The target is a toxin from Propionibacteriales, possibly one domain of it: MFGSGVDPAGPTSYLGLVTEDPIVAPSALKHGLDEPEILHAYRNPVRIWHLGDGFTMIVGPNQSAIFLEIGYVDGDHVHVIVHAMRAREKFLR

The starting binder is a nanobody, numbered sequentially along its chain: DVQLQASGGGSVQAGGSLRLSCVASQNISPDVVPGWYRQVPGSQRERVALIVGGRTIYAGSVEGRFTISRDNAKNSIYLQMNNLKPEDSAVYYCRAIEEPDYWGQGTQVTVSS

This is the structural model for those sequences.
Amino acid sequence: MFGSGVDPAGPTSYLGLVTEDPIVAPSALKHGLDEPEILHAYRNPVRIWHLGDGFTMIVGPNQSAIFLEIGYVDGDHVHVIVHAMRAREKFLR
Amino acid sequence: DVQLQASGGGSVQAGGSLRLSCVASQNISPDVVPGWYRQVPGSQRERVALIVGGRTIYAGSVEGRFTISRDNAKNSIYLQMNNLKPEDSAVYYCRAIEEPDYWGQGTQVTVSS
Repeated sequence: MFGSGVDPAGPTSYLGLVTEDPIVAPSALKHGLDEPEILHAYRNPVRIWHLGDGFTMIVGPNQSAIFLEIGYVDGDHVHVIVHAMRAREKFLR
Repeated sequence: DVQLQASGGGSVQAGGSLRLSCVASQNISPDVVPGWYRQVPGSQRERVALIVGGRTIYAGSVEGRFTISRDNAKNSIYLQMNNLKPEDSAVYYCRAIEEPDYWGQGTQVTVSS
């Protein structure tokens, strides 16, 4: 059972809000995920939480359908992924 | 719990410079994304500058005038603000971005014409 949030339409470059692929910050790599699986989950959100001050948490699957939690902040025309790990249970219910 | 303490705000005439400092109470992981945000009354806090790895990102309105930096040995994050304009007047907050986020208390910058 997933929590509330806006409908996950996913980021789209034609809206002018995000014009480049996201930047994966070093902090996003600390839990051992590789960049391709982080990006796969980022591009395929099933849940989105807008937590304020430009921070967004999403849950999405990697290429093996394992749910990851991905946290990012707004950059200038780009998202900066600062957090990524296998989704904790609090984000899956 | 990491606490961030920002300082260096004040009043300055347009065209002037200020340097903001933000000191952490404990060592900040080198992987953390440091940033400066600002807020005018009635608005949301807006991103001014971030450091992401070796890359810096600036709001368009400050690019070329502001420089963010960090000194890991001093657990400090800086914002050098040159050629200040009245529209730069705001409360400035440092932020260390991770899960969880850490925010400093604000420091007021007032730029008079």

All structures and binding effects here are computed estimates that await experimental confirmation.

## Candidate 1: I57L/R95K

Relative to the starting design, I57L/R95K made the nanobody a far poorer predicted binder. Ile57 in CDR2 had packed against the target's Gly75 and Asp76, and Arg95 in CDR3 had hydrogen-bonded to the backbone of target Asp53. Although both edits were conservative, the variant could not be placed reliably, and both were dropped.

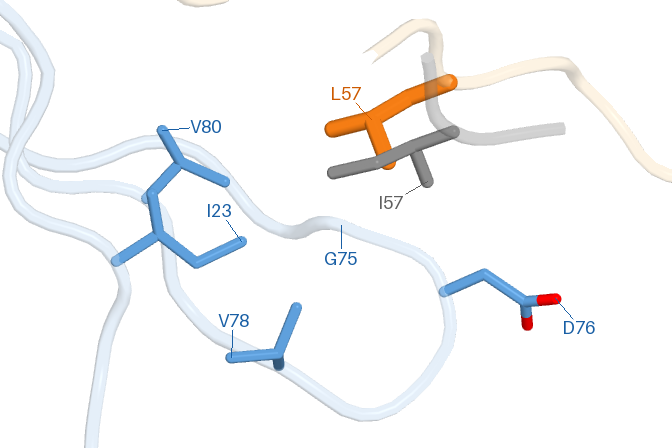
I57L is shown near target Gly75 and Asp76, with the old side chain gray, the new one orange and target residues blue. Each close-up shows one of several predicted models, with close polar atoms joined by dashes; the description keeps to bonds found in a majority of the models.

## Candidate 2: R55I/I57Y

The R55I/I57Y variant lost much of its predicted affinity and had no dependable binding pose. In CDR2, Arg55 had rested on target Ile23, and Ile57 on the target's Gly75–Asp76 loop. The lost charge, the bulkier ring or both may have been responsible.

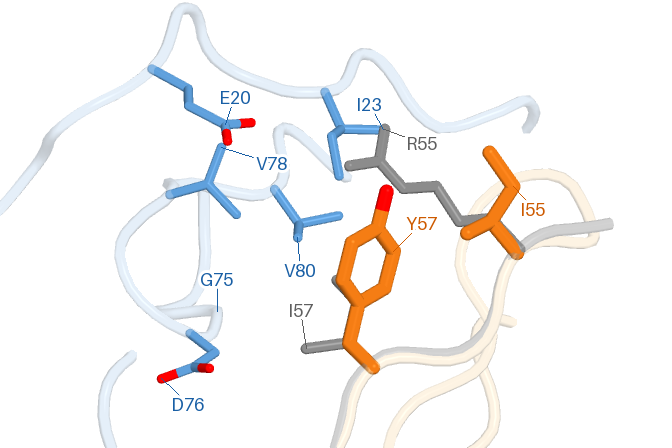
R55I/I57Y is overlaid on the earlier pose near target Ile23, Gly75 and Asp76.

## Candidate 3: R95K

Predicted affinity for the R95K variant fell sharply, and its placement became uncertain. Lysine kept the positive charge, so the hydrogen bond to the target's Asp53 backbone probably depended on arginine's reach and flat guanidinium group. This edit alone could have accounted for the first candidate's decline, leaving I57L unjudged.

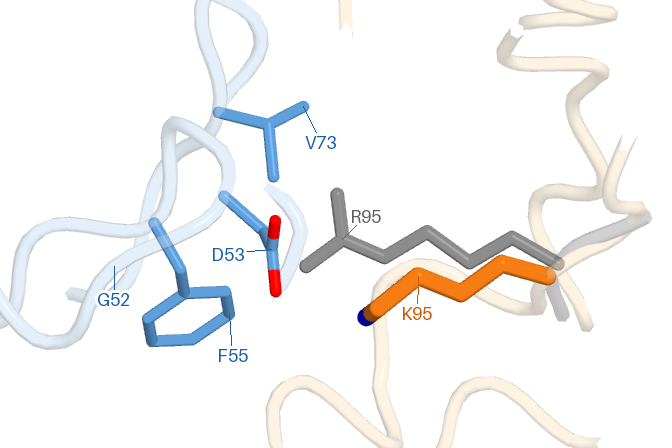
R95K is overlaid on the earlier pose near target Asp53 and Phe55.

## Candidate 4: L50V/E99D

In the L50V/E99D variant, predicted recognition of the target was far poorer than in the starting design. Leu50 in CDR2 had grazed target Val73, Asp74 and Val80, while Glu99 in CDR3 had packed on target His83 and formed a salt bridge with Arg88. Both edits shortened a side chain, perhaps beyond reach of these partners, and no clear pose emerged.

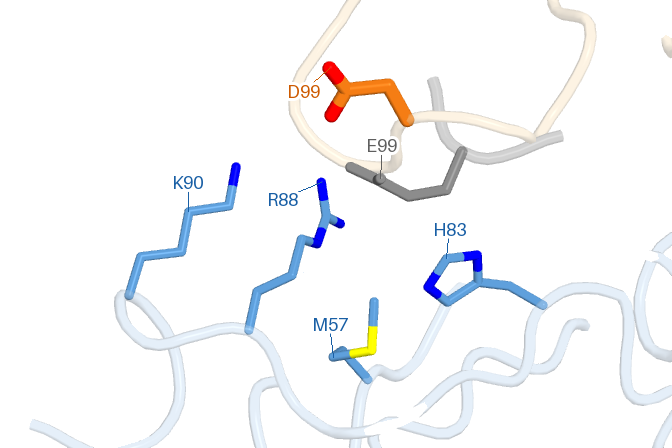
E99D is shown near target His83 and Arg88.

## Candidate 5: R55S/E98A

The binder next received R55S/E98A, and the predicted outcome was a steep decline. The edits removed the long side chain lying on target Ile23 and the CDR3 carboxylate paired with target Lys30. The modelled complex was too uncertain to show which loss mattered more.

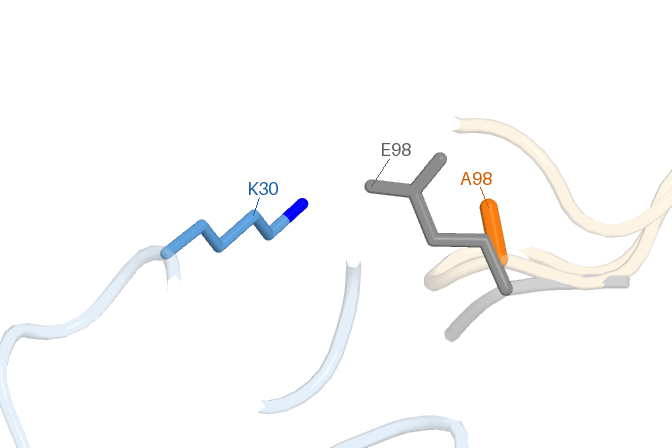
E98A is overlaid on the earlier pose near target Lys30.

## Candidate 6: R95F/E99D

With R95F/E99D, binding was expected to be much weaker, and no trustworthy pose was found. Phenylalanine could not supply Arg95's hydrogen bond to target Asp53, and aspartate offered less reach toward target Arg88. Their separate effects were unresolved, and the starting design remained the best design so far.

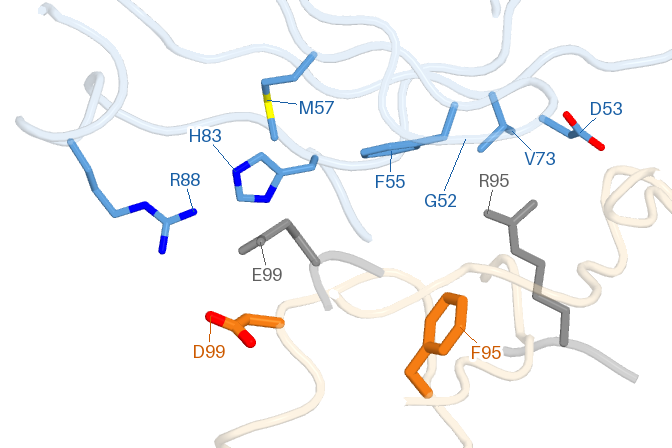
R95F/E99D is shown near target Asp53, Phe55, His83 and Arg88.

## Candidate 7: I28L/E99F

Relative to the best design so far, I28L/E99F made the nanobody a better predicted binder. Position 99 gave up its salt bridge with target Arg88, kept its packing on His83 and gained packing on Phe55 and Met57. An aromatic ring plausibly suited this largely nonpolar strand surface better than a carboxylate did. Position 28 in CDR1 made no steady contact before or after, though an indirect contribution could not be excluded. Both edits were carried forward.

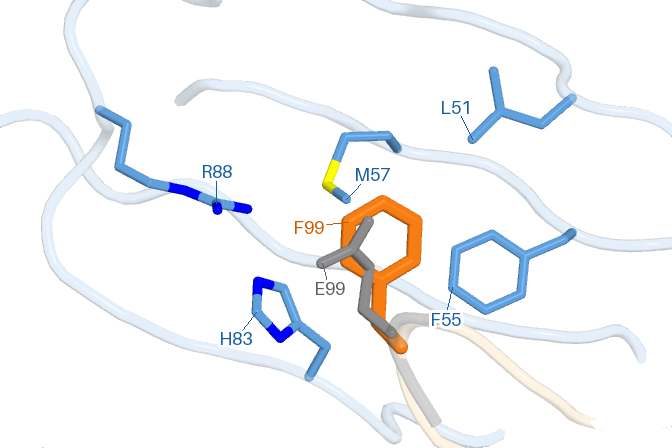
E99F is shown near target Phe55, Met57, His83 and Arg88.

## Candidate 8: L50S

The L50S variant suffered a large loss of predicted affinity and could not be positioned with confidence. Leu50 had only brushed target Val73, Asp74 and Val80, so direct contacts hardly explained the size of the effect. Its nonpolar bulk may have supported the surrounding binder surface in a way that small, polar serine could not.

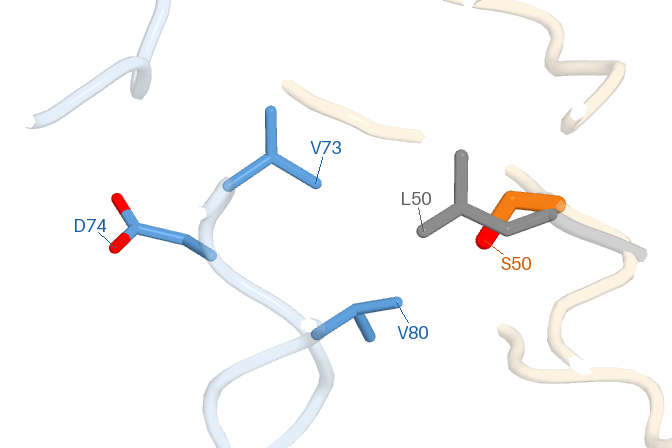
L50S is overlaid on the earlier pose near target Val73, Asp74 and Val80.

## Candidate 9: P34A

Predicted affinity for the P34A variant went up, although neither residue at this CDR1 position touched the target steadily. Elsewhere, binder Arg55 gained a salt bridge with target Glu20, Ile97 gained packing on target Phe55, and Phe99 reached target Phe91. Binder Asp31 lost its packing and backbone hydrogen bond with target Ser27, and Val52 lost target Ile23. Removing proline's backbone constraint may have let the loops settle differently. The edit was kept.

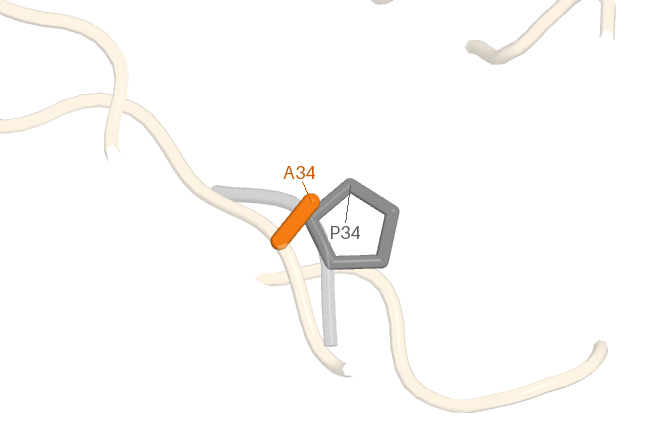
P34A is shown with no target residue close enough to be drawn.

## Candidate 10: L50D

In the L50D variant, predicted recognition was far poorer than in the best design so far, with no reliable pose. Leucine had lightly touched target Val73, Asp74, Gly75 and Val80, an unpromising setting for a negative charge. Because serine had also fared badly, loss of nonpolar bulk was the likelier common cause.

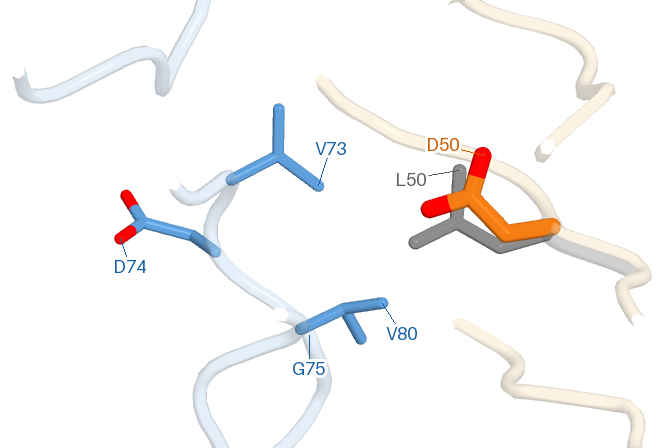
L50D is overlaid on the earlier pose near target Val73, Asp74, Gly75 and Val80.

## Candidate 11: R95I

The next edit was R95I, and predicted binding declined greatly. The hydrogen bond to the target's Asp53 backbone disappeared, and isoleucine only grazed target Phe55. Framework Arg45 gained packing on Asp53, but binder Arg55 lost its bridge to target Glu20, and Phe99 lost target Phe91. Together with R95K, this suggested that neither charge nor nonpolar bulk could replace arginine's hydrogen-bonding geometry.

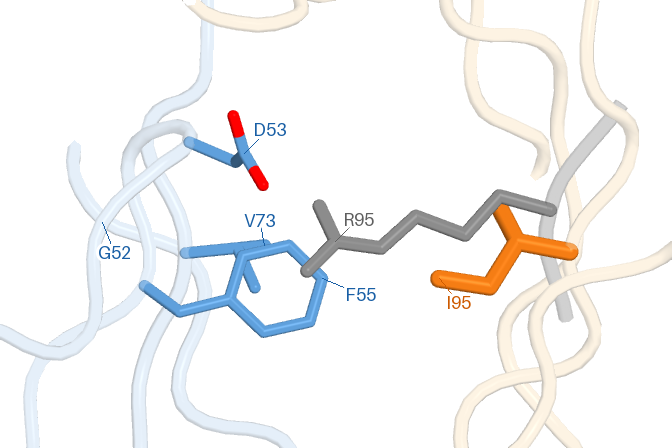
R95I is shown near target Asp53 and Phe55.

## Candidate 12: G54D/I57F

G54D/I57F was expected to make binding weaker. Position 54 in CDR2 had no steady contact in either form. Phe57 packed on target Ile23 and Val78 instead of Gly75 and Asp76, and binder Arg55 lost its salt bridge with target Glu20. The redirected ring or the new acid beside Arg55 could have disturbed that pairing. Neither edit was kept.

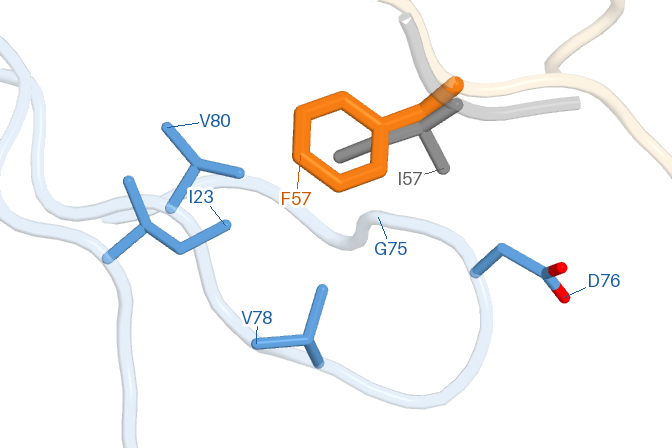
I57F is shown near target Ile23, Gly75, Asp76 and Val78.

## Candidate 13: V33K/Y58E

Relative to the best design so far, V33K/Y58E made the nanobody a much poorer predicted binder, with no credible placement. Val33 in CDR1 had packed on target Val82, and Tyr58 in CDR2 had just touched target Asp76. Lysine against a nonpolar residue and glutamate near another acid were both plausible liabilities.

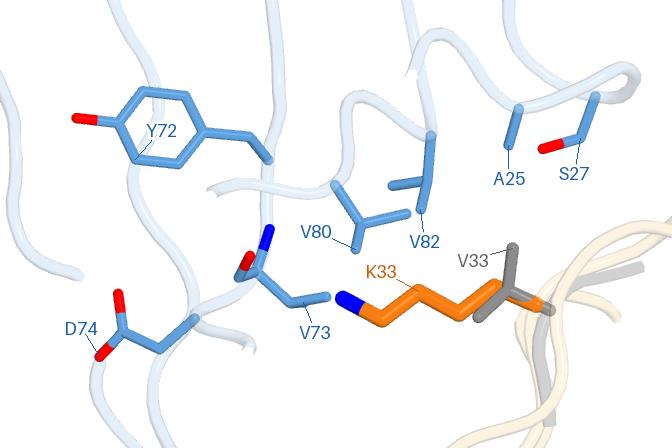
V33K is overlaid on the earlier pose near target Val73, Val80 and Val82.

## Candidate 14: I57S/F99L

The I57S/F99L variant lost a great deal of predicted affinity, and its pose was uncertain. Ile57 had covered target Gly75 and Asp76, while Phe99 had packed against target Phe55, Met57, His83 and Phe91. The smaller side chains probably filled these sites less well, though neither edit was tested alone.

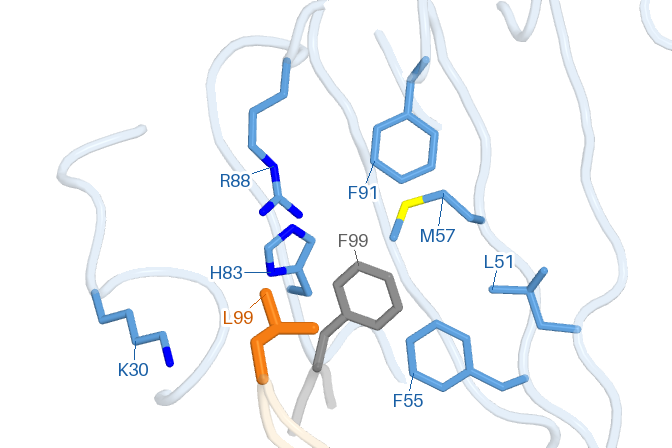
F99L is overlaid on the earlier pose near target Phe55, Met57, His83 and Phe91.

## Candidate 15: D31S/E98D

Predicted affinity for the D31S/E98D variant rose. Ser31 in CDR1 retained the packing on target Pro26 and restored the backbone-to-backbone hydrogen bond with target Ser27. Glu98 had by then only skimmed target Lys30 and Phe55, whereas Asp98 formed a salt bridge with Lys30. A small neutral residue and a shorter acid may have fitted this target helix better. Both were carried forward, with the credit undivided.

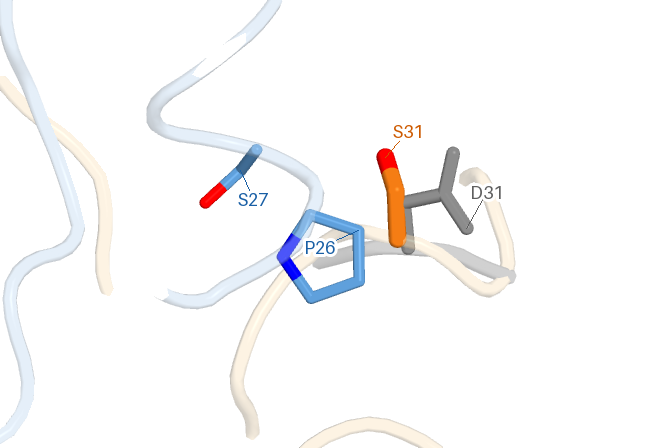
D31S is shown near target Pro26 and Ser27.

## Candidate 16: S31G/R55Q

In the S31G/R55Q variant, predicted recognition was poorer than in the best design so far. Gly31 still hydrogen-bonded to target Ser27 through its backbone but no longer packed on Pro26. Neutral Gln55 lost the salt bridge with target Glu20 and scarcely reached Ile23, and binder Phe99 lost a contact with target Leu51. Any of these losses may have contributed, and both edits were dropped.

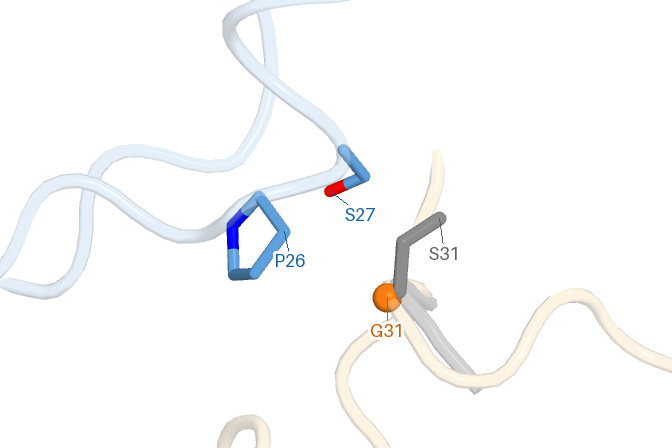
S31G is shown near target Pro26 and Ser27.

## What the predictions favor

The best design overall was candidate 15, carrying I28L/D31S/P34A/E98D/E99F. It had a confidently modelled interface and was predicted to bind far better than the starting design.

Its sequence was: DVQLQASGGGSVQAGGSLRLSCVASQNLSPSVVAGWYRQVPGSQRERVALIVGGRTIYAGSVEGRFTISRDNAKNSIYLQMNNLKPEDSAVYYCRAIDFPDYWGQGTQVTVSS

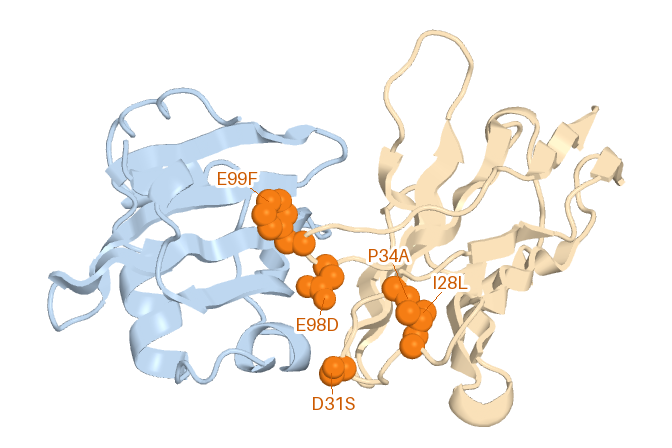
The final complex is shown with the target pale blue, the binder pale orange and side chains that differ from the start as orange spheres.

The predictions favored nonpolar side chains against the target's strands: Phe99 on Leu51, Phe55, Met57, His83 and Phe91; Ile97 on Phe55, Val73 and Val82; Val33 on Val82; and Val52 on Val80 and nearby Ala25.

They favored arginines facing the target's acidic loops. Binder Arg95 bonded to the Asp53 backbone, Arg55 paired with Glu20, and framework Arg45 and Arg47 paired with Asp53 and Asp76, respectively. Binder Trp103 added packing on Asp53, and Ile57 on Gly75 and Asp76. At the target's Pro26–Lys30 stretch, small Ser31 and short, acidic Asp98 were favored together. The framework contacts, Val52 and Ile97 were never tested by edits.

The clearest edits to avoid were replacing binder Arg95, even with lysine, and making Leu50 polar. Replacing Arg55 or Ile57, charging Val33 and shrinking Phe99 also looked unfavorable, but only in paired edits. Alanine was favored over proline at binder position 34, so positions without direct contact also deserve attention.